The target was a peptidase C39 domain-containing protein from Crenobacter.

Target sequence: MTGLNSSYNVTMTTFKERAFKNTIRQKYDFSCGAAALATLLTHHYEYPIKEETIFEAMFREGDQEKIKKYGFSMADMRKFLEGRGIPANGYDIGLDKLAEIGVPAIVLISTNGYNHFVVITGISKDKVLVSDSAIGVKSYDRTQFENMWGKVVFLITARADLGEKYFNRDDYWKIVEKAPLDTATTNAALSNWRILMRGPNDF

Starting nanobody, numbered sequentially along the chain: QLQLVESGGGLVQAGGSMRLSCAASRNIRFFRMGWHRQAPGKQRELVAKISRSGGDYADSVKGRFTISRDNTKNTVYLQMNSLKVEDTAVYYCAALDILDDRSYWGQGTQVTVSS

The two are predicted to dock like this:
């Protein structure tokens, strides 16, 4: 046992493990919803916040039995944000409209039989740039992305000036153009993530 | 609901300049904004529109008119230079909500270009 940070980190991990013991965590990844929201707020809206803080708040403030069985939903994210004066909602819009709006959005995608929340951070004519808390920044061919996405985007409707500042940046795209470099960012994390899915109407 | 109020119209001599303003009642960042005009006996036509990717102009005004927006003031401008008698019309501010495709229109402001 070393410093105060080590004790604090152990407490945070233990709380997280207790909250999702035995059922929902094994089938779904609750942490990707909290991680996606932490990414959106911290890196795209200049609102620093840790994943664990969001996780604990959404669990405490939400329907705990529903969360234990099905995980966090976009409705849980909206409630968290609105409780902090941050208006947000889900919208059934396509990639062309999201690109025109020009702000990052959380979406639910399906990969390899798992569903998880990721942040769209850029859109080009033929590619979609995604920040995934499990694997880091990745681009998808637009057609490939459309096949794994349910057509709903969750976005913050205030401070679009900040969302625009941190969307579609040249330095974001350059990371994925140097694909061999991103293999060092999150490969270890892929083995530990889980996907939490709620039905389409939970939105 | 979005309310749009135009101002800045009036009488101007040919060759002159005029700036129209469109004040919106709330944040316009998720709206495609534009200006249309309607001359007497004519159909309403698009003059200019502005989106995240920049401004687009009708051929008849390209090079003479400039659309701009100030999202901090929720205002859109149309700078009109080298005005011609043919530019005489009622000018309308328009907004298209990108999220739900709803359109909003101002009541218009008259621009009259005299020779």

All structures and changes in binding were computed, not measured in the laboratory.

The first mutant carried R32K in CDR1, where the binder's arginine lay against target E100 and formed a salt bridge with it. With R32K in place, predicted binding was far weaker than for the starting design, which remained the baseline. The mutant could not be placed reliably on the target. Since lysine kept the charge, the reach or hydrogen-bonding geometry of the guanidinium group probably mattered.

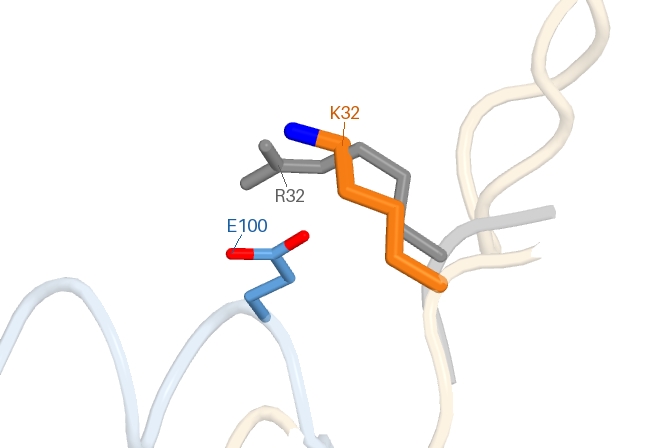
R32K beside target E100, with the old side chain in gray, the new one in orange and the target in blue. The close-ups each come from a single predicted structure, whose polar contacts are dashed; only those that persist from model to model count as bonds in the text.

R52T and I98T were made together. In CDR2, R52 had touched target E164 and hydrogen-bonded to the G102 backbone; in CDR3, I98 had rested on target K97, E100 and I101. The mutant was impaired in modelled binding. It docked differently, with T52 against target Y114 and T98 against L108 and F117, its backbone bonded to that of target M74. Threonine may have been too short for either original site, but the two effects were not separated.

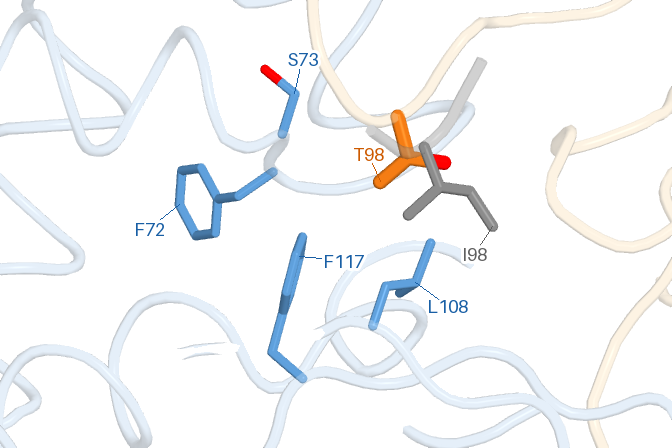
I98T near target F72, S73, L108 and F117, with the baseline laid onto the mutant's pose.

F30L was paired with I98H. The F30 ring in CDR1 had sat among target I101, V103, L155, T157 and A160, while I98 covered the helix bearing I101. The pair yielded a binder expected to grip far less firmly than the baseline. No dependable binding geometry emerged, perhaps because two nonpolar contacts were disturbed at once.

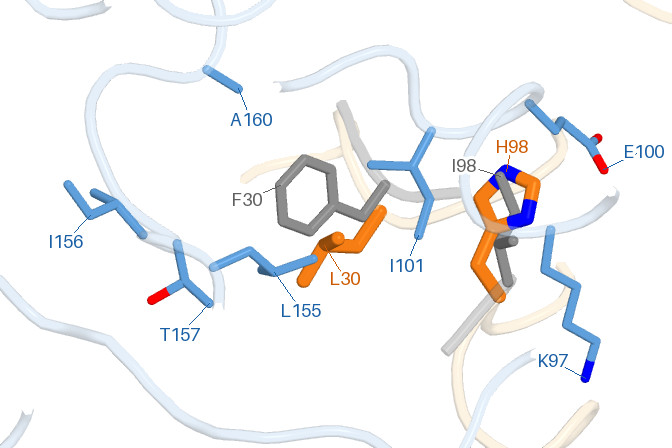
F30L and I98H laid onto the baseline pose, near target K97, E100, I101 and L155.

L99N replaced a CDR3 leucine that had contacted target Y91 and I101. Once it was introduced, the binder was predicted to hold more loosely. It adopted another orientation, with a backbone hydrogen bond between N99 and target A75. A polar amide was presumably a poor match for the hydrophobic surface that leucine had covered.

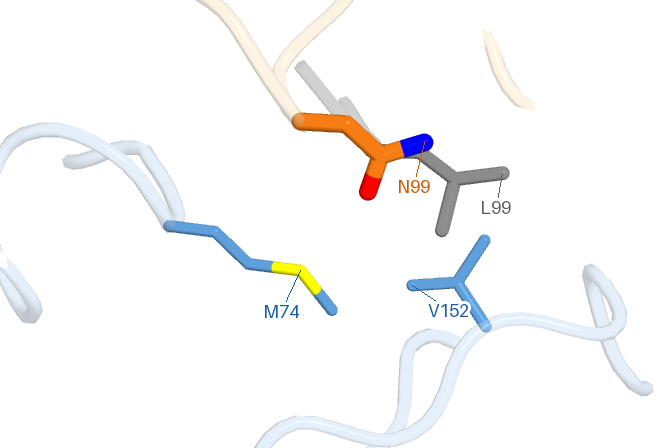
L99N near target M74 and V152, with the baseline laid onto the mutant's pose.

I98D put a carboxylate where isoleucine had met target K97, E100 and I101. Computed binding was far weaker than for the baseline, and the mutant had no well-defined position. Burying a negative charge beside target E100 and I101 likely cost more than pairing with K97 could repay.

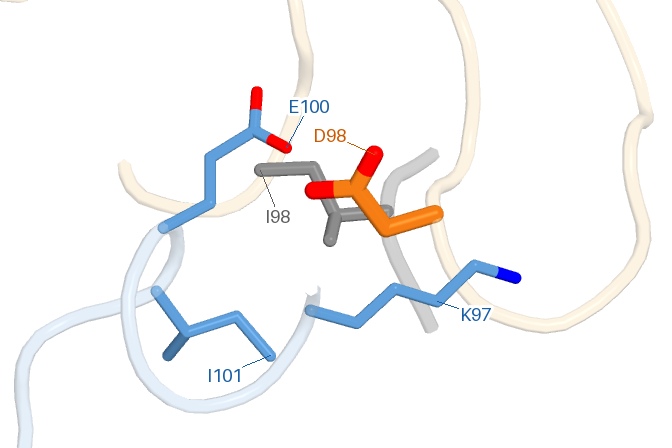
I98D laid onto the baseline pose, beside target K97, E100 and I101.

R29K altered a CDR1 arginine that had touched target A160 and D161 and formed a salt bridge with E164. In predicted binding, the mutant was essentially unchanged. Lysine kept the bridge and the A160 contact and added a hydrogen bond to the target's I101 backbone, so either cation appeared to serve here.

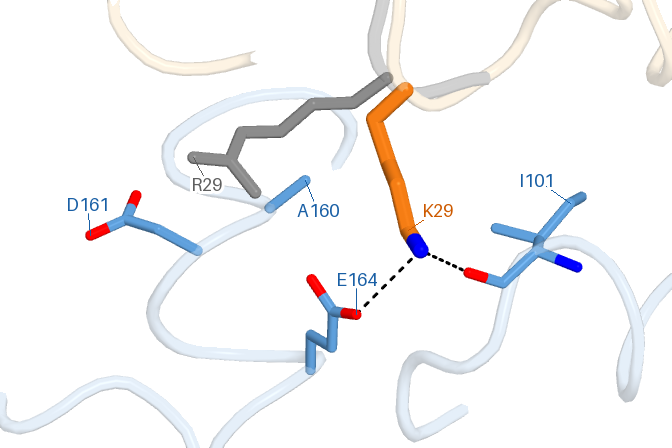
R29K with target I101, A160, D161 and E164.

R29M removed the charge that had paired with target E164. It yielded a binder modelled to grip about as firmly as the baseline. Methionine settled against target I101, V103, T157 and A160. Binder N27 gained a hydrogen bond to the target's T157 backbone, F30 exchanged target A160 for Y91, and L99 left target I101. The salt bridge was apparently dispensable, or the new contacts made up for it.

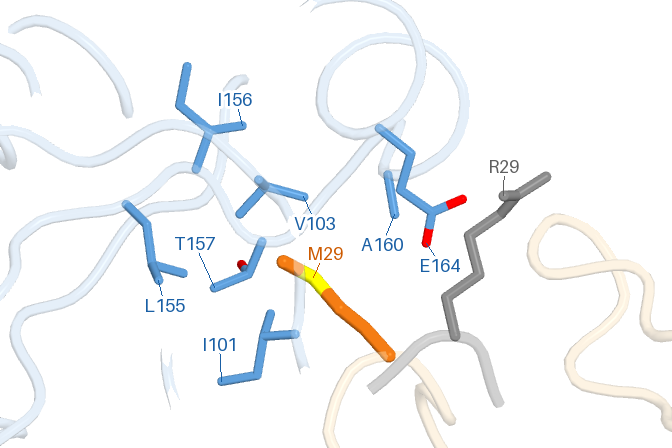
R29M with target I101, V103, T157, A160 and E164.

R29S shortened the same side chain, which had spanned target A160, D161 and E164. With serine there, the binder was predicted to bind more tightly, and this mutant became the baseline. S29 only grazed target A160, while binder R52 gained contact with target E100. As three long residues had performed alike, a small one may have let the neighboring loops seat better.

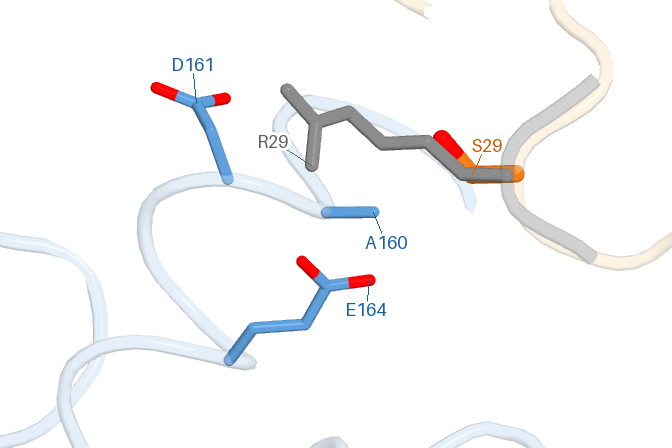
R29S with target A160, D161 and E164.

R52H and L99Y changed the arginine now resting on target E100 and the leucine on target Y91 and I101. With both in place, expected binding was far weaker than for the baseline. No trustworthy complex was obtained. Histidine may have lacked reach, or tyrosine may have been too bulky.

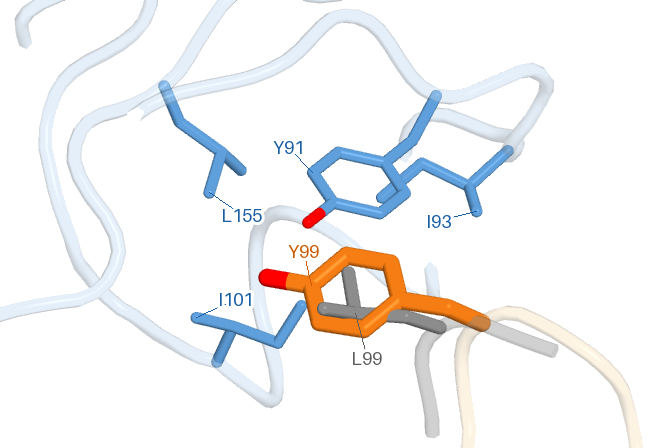
L99Y laid onto the baseline pose, near target Y91, I93, I101 and L155.

R52F, made alone, exchanged the same arginine against target E100 for an aromatic ring. Modelled binding was severely impaired. The binder shifted, F52 met target I195, and binder R32 no longer lay against E100. This acidic part of the target seemed to suit a flexible cation better than a rigid hydrophobe.

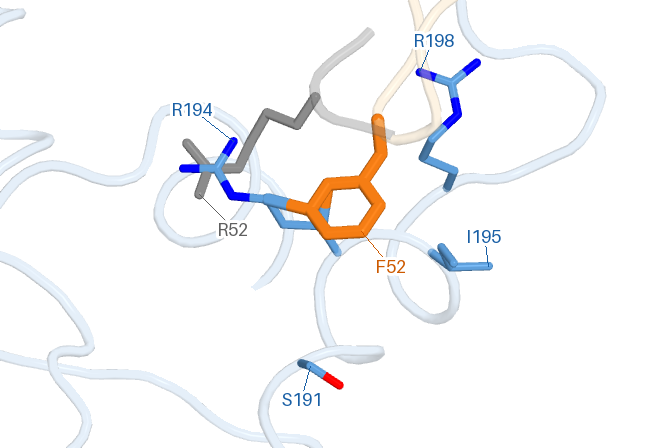
R52F near target S191, R194, I195 and R198, with the baseline laid onto the mutant's pose.

F30Y added a hydroxyl to the ring lodged among target I101, V103, L155, T157 and A160. It yielded a binder computed to grip far less firmly, and its placement was uncertain. The largely nonpolar pocket probably could not accept the hydroxyl without displacing the ring.

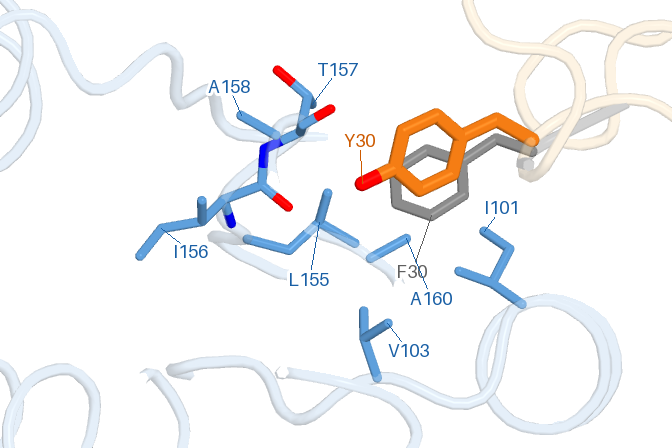
F30Y laid onto the baseline pose, among target I101, V103, L155, T157 and A160.

F30Y was then combined with R32M, altering both the pocket residue and the salt-bridge partner of target E100. So mutated, the binder was predicted to hold far more loosely. In a shifted complex, Y30 hydrogen-bonded to the target's I156 backbone but lost V103 and L155. M32 touched E100 without a charge to offer, and binder I98 lost a backbone hydrogen bond to target K97. The new bond apparently did not offset these losses.

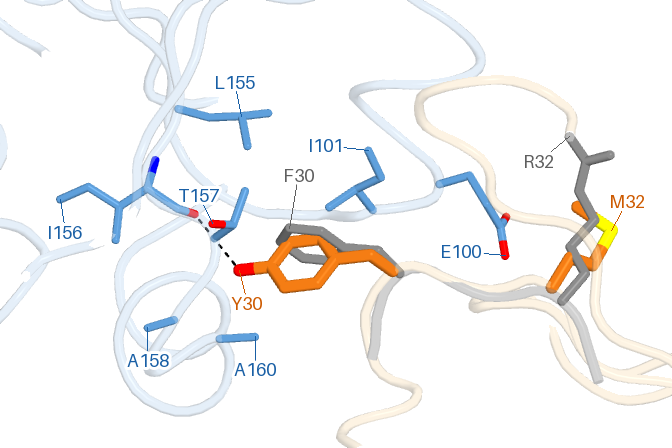
F30Y and R32M with target E100, I101, I156, T157 and A160.

G54I in CDR2 and D100R in CDR3 changed residues that had made no consistent target contact. With both in place, computed binding was stronger, and the pair was carried into the baseline. I54 still had no steady partner, and R100 merely brushed target Y91. Binder S51 gained a hydrogen bond to target E100 and R52 moved from E100 to I101, while R32 lost its packing against E100 and I98 its backbone bond to target K97. These contacts did not clearly explain the gain or assign it to either mutation.

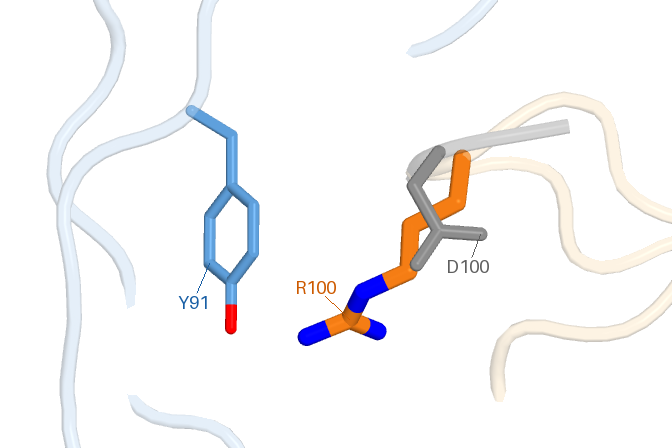
D100R beside target Y91.

I98L reshaped the side chain on target K97, E100 and I101, while R100N replaced the arginine near target Y91. The mutant was improved in predicted binding and became the baseline. L98 kept the same partners, and N100 had no persistent contact. The binder shifted, however, bringing framework H36 against target F203, K49 into a salt bridge with target D202, and I54 onto target I195. This engagement of the target's C-terminal segment plausibly supplied the gain, although neither mutation was tested alone.

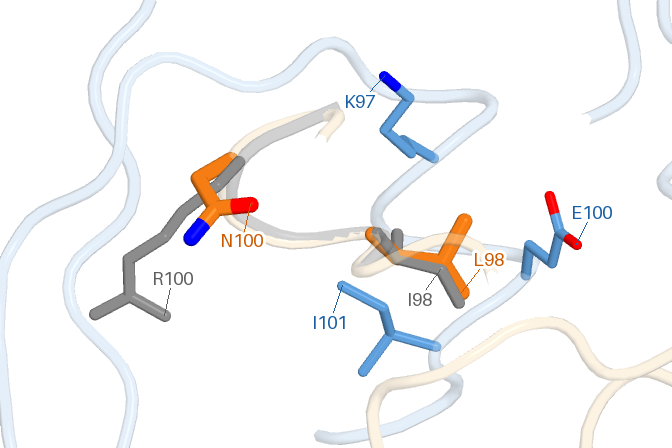
I98L and R100N with target K97, E100 and I101, the preceding baseline laid onto the mutant's pose.

R52L and I54M were both in CDR2, where R52 had contacted target I101 and G102, and I54 had lain along target S191, N192 and I195. They yielded a binder expected to grip less firmly than the baseline. L52 touched target E164, M54 found no stable partner, and binder L98 lost target K97. Losing either the arginine or the branched side chain on the helix could have been responsible.

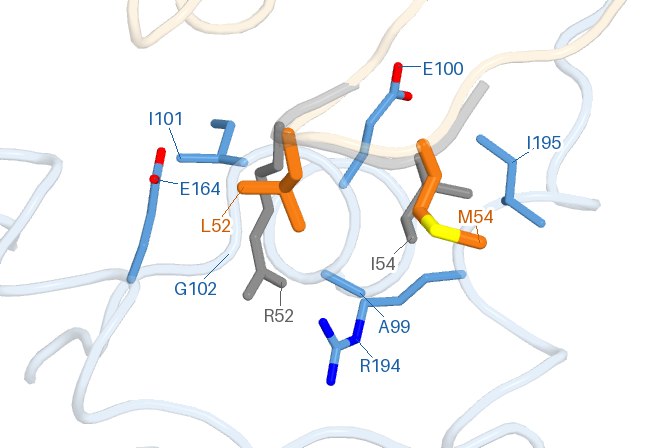
R52L and I54M with target I101, G102, E164 and I195.

R32M was paired with G55V. R32 by now bridged target E100 and D202 and lay against F203, while G55 in CDR2 skimmed target I195. Once these mutations were made, the binder was modelled to bind far more loosely. M32 met target R198 and F203, and V55 lightly touched target L196. Despite new contacts with target P200 and the L196 backbone, binder K49 lost its bridge to D202, S51 its bond to E100, and F30 its contact with L155. Removing the cation between two carboxylates probably unsettled this network, though valine may have contributed.

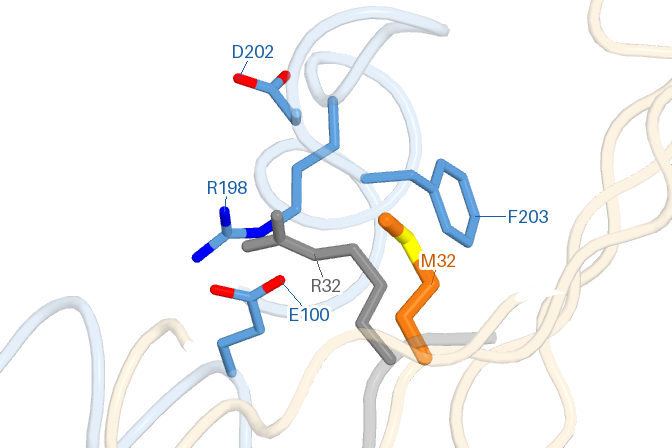
R32M with target E100, R198, D202 and F203.

The best design overall carried R29S, G54I, I98L and D100N, and its predicted binding was far stronger than that of the starting nanobody, with a confidently modelled interface.

Final sequence: QLQLVESGGGLVQAGGSMRLSCAASRNISFFRMGWHRQAPGKQRELVAKISRSIGDYADSVKGRFTISRDNTKNTVYLQMNSLKVEDTAVYYCAALDLLNDRSYWGQGTQVTVSS

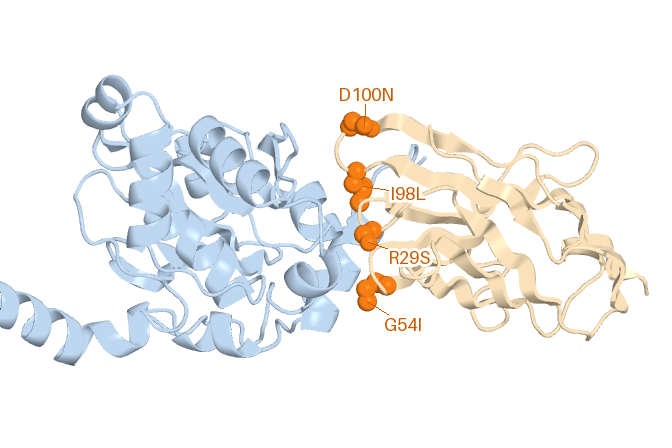
The final complex, with the target in pale blue, the binder in pale orange and side chains that differ from the start as orange spheres.

The predictions favored a binder with phenylalanine at position 30, in the pocket around target I101, V103 and L155, and arginine at 32, between target E100 and D202. They favored aliphatic residues at 98 and 99, leucine at both in the best design, and arginine at 52, though only one replacement there was tested alone. Serine did better than longer residues at 29, and position 100 needed no lasting contact.

Around this core, binder K49, S51 and D101 paired with target D202, E100 and K97, respectively. Binder I54 and D56 lay against target I195, and binder H36, L46, A94, L96 and W105 surrounded target F203. The predictions argued against a hydroxyl on the ring at 30, lysine at 32, phenylalanine at 52, and polar or acidic residues at 98 and 99. Methionine at 32 also fared poorly in both combinations that included it.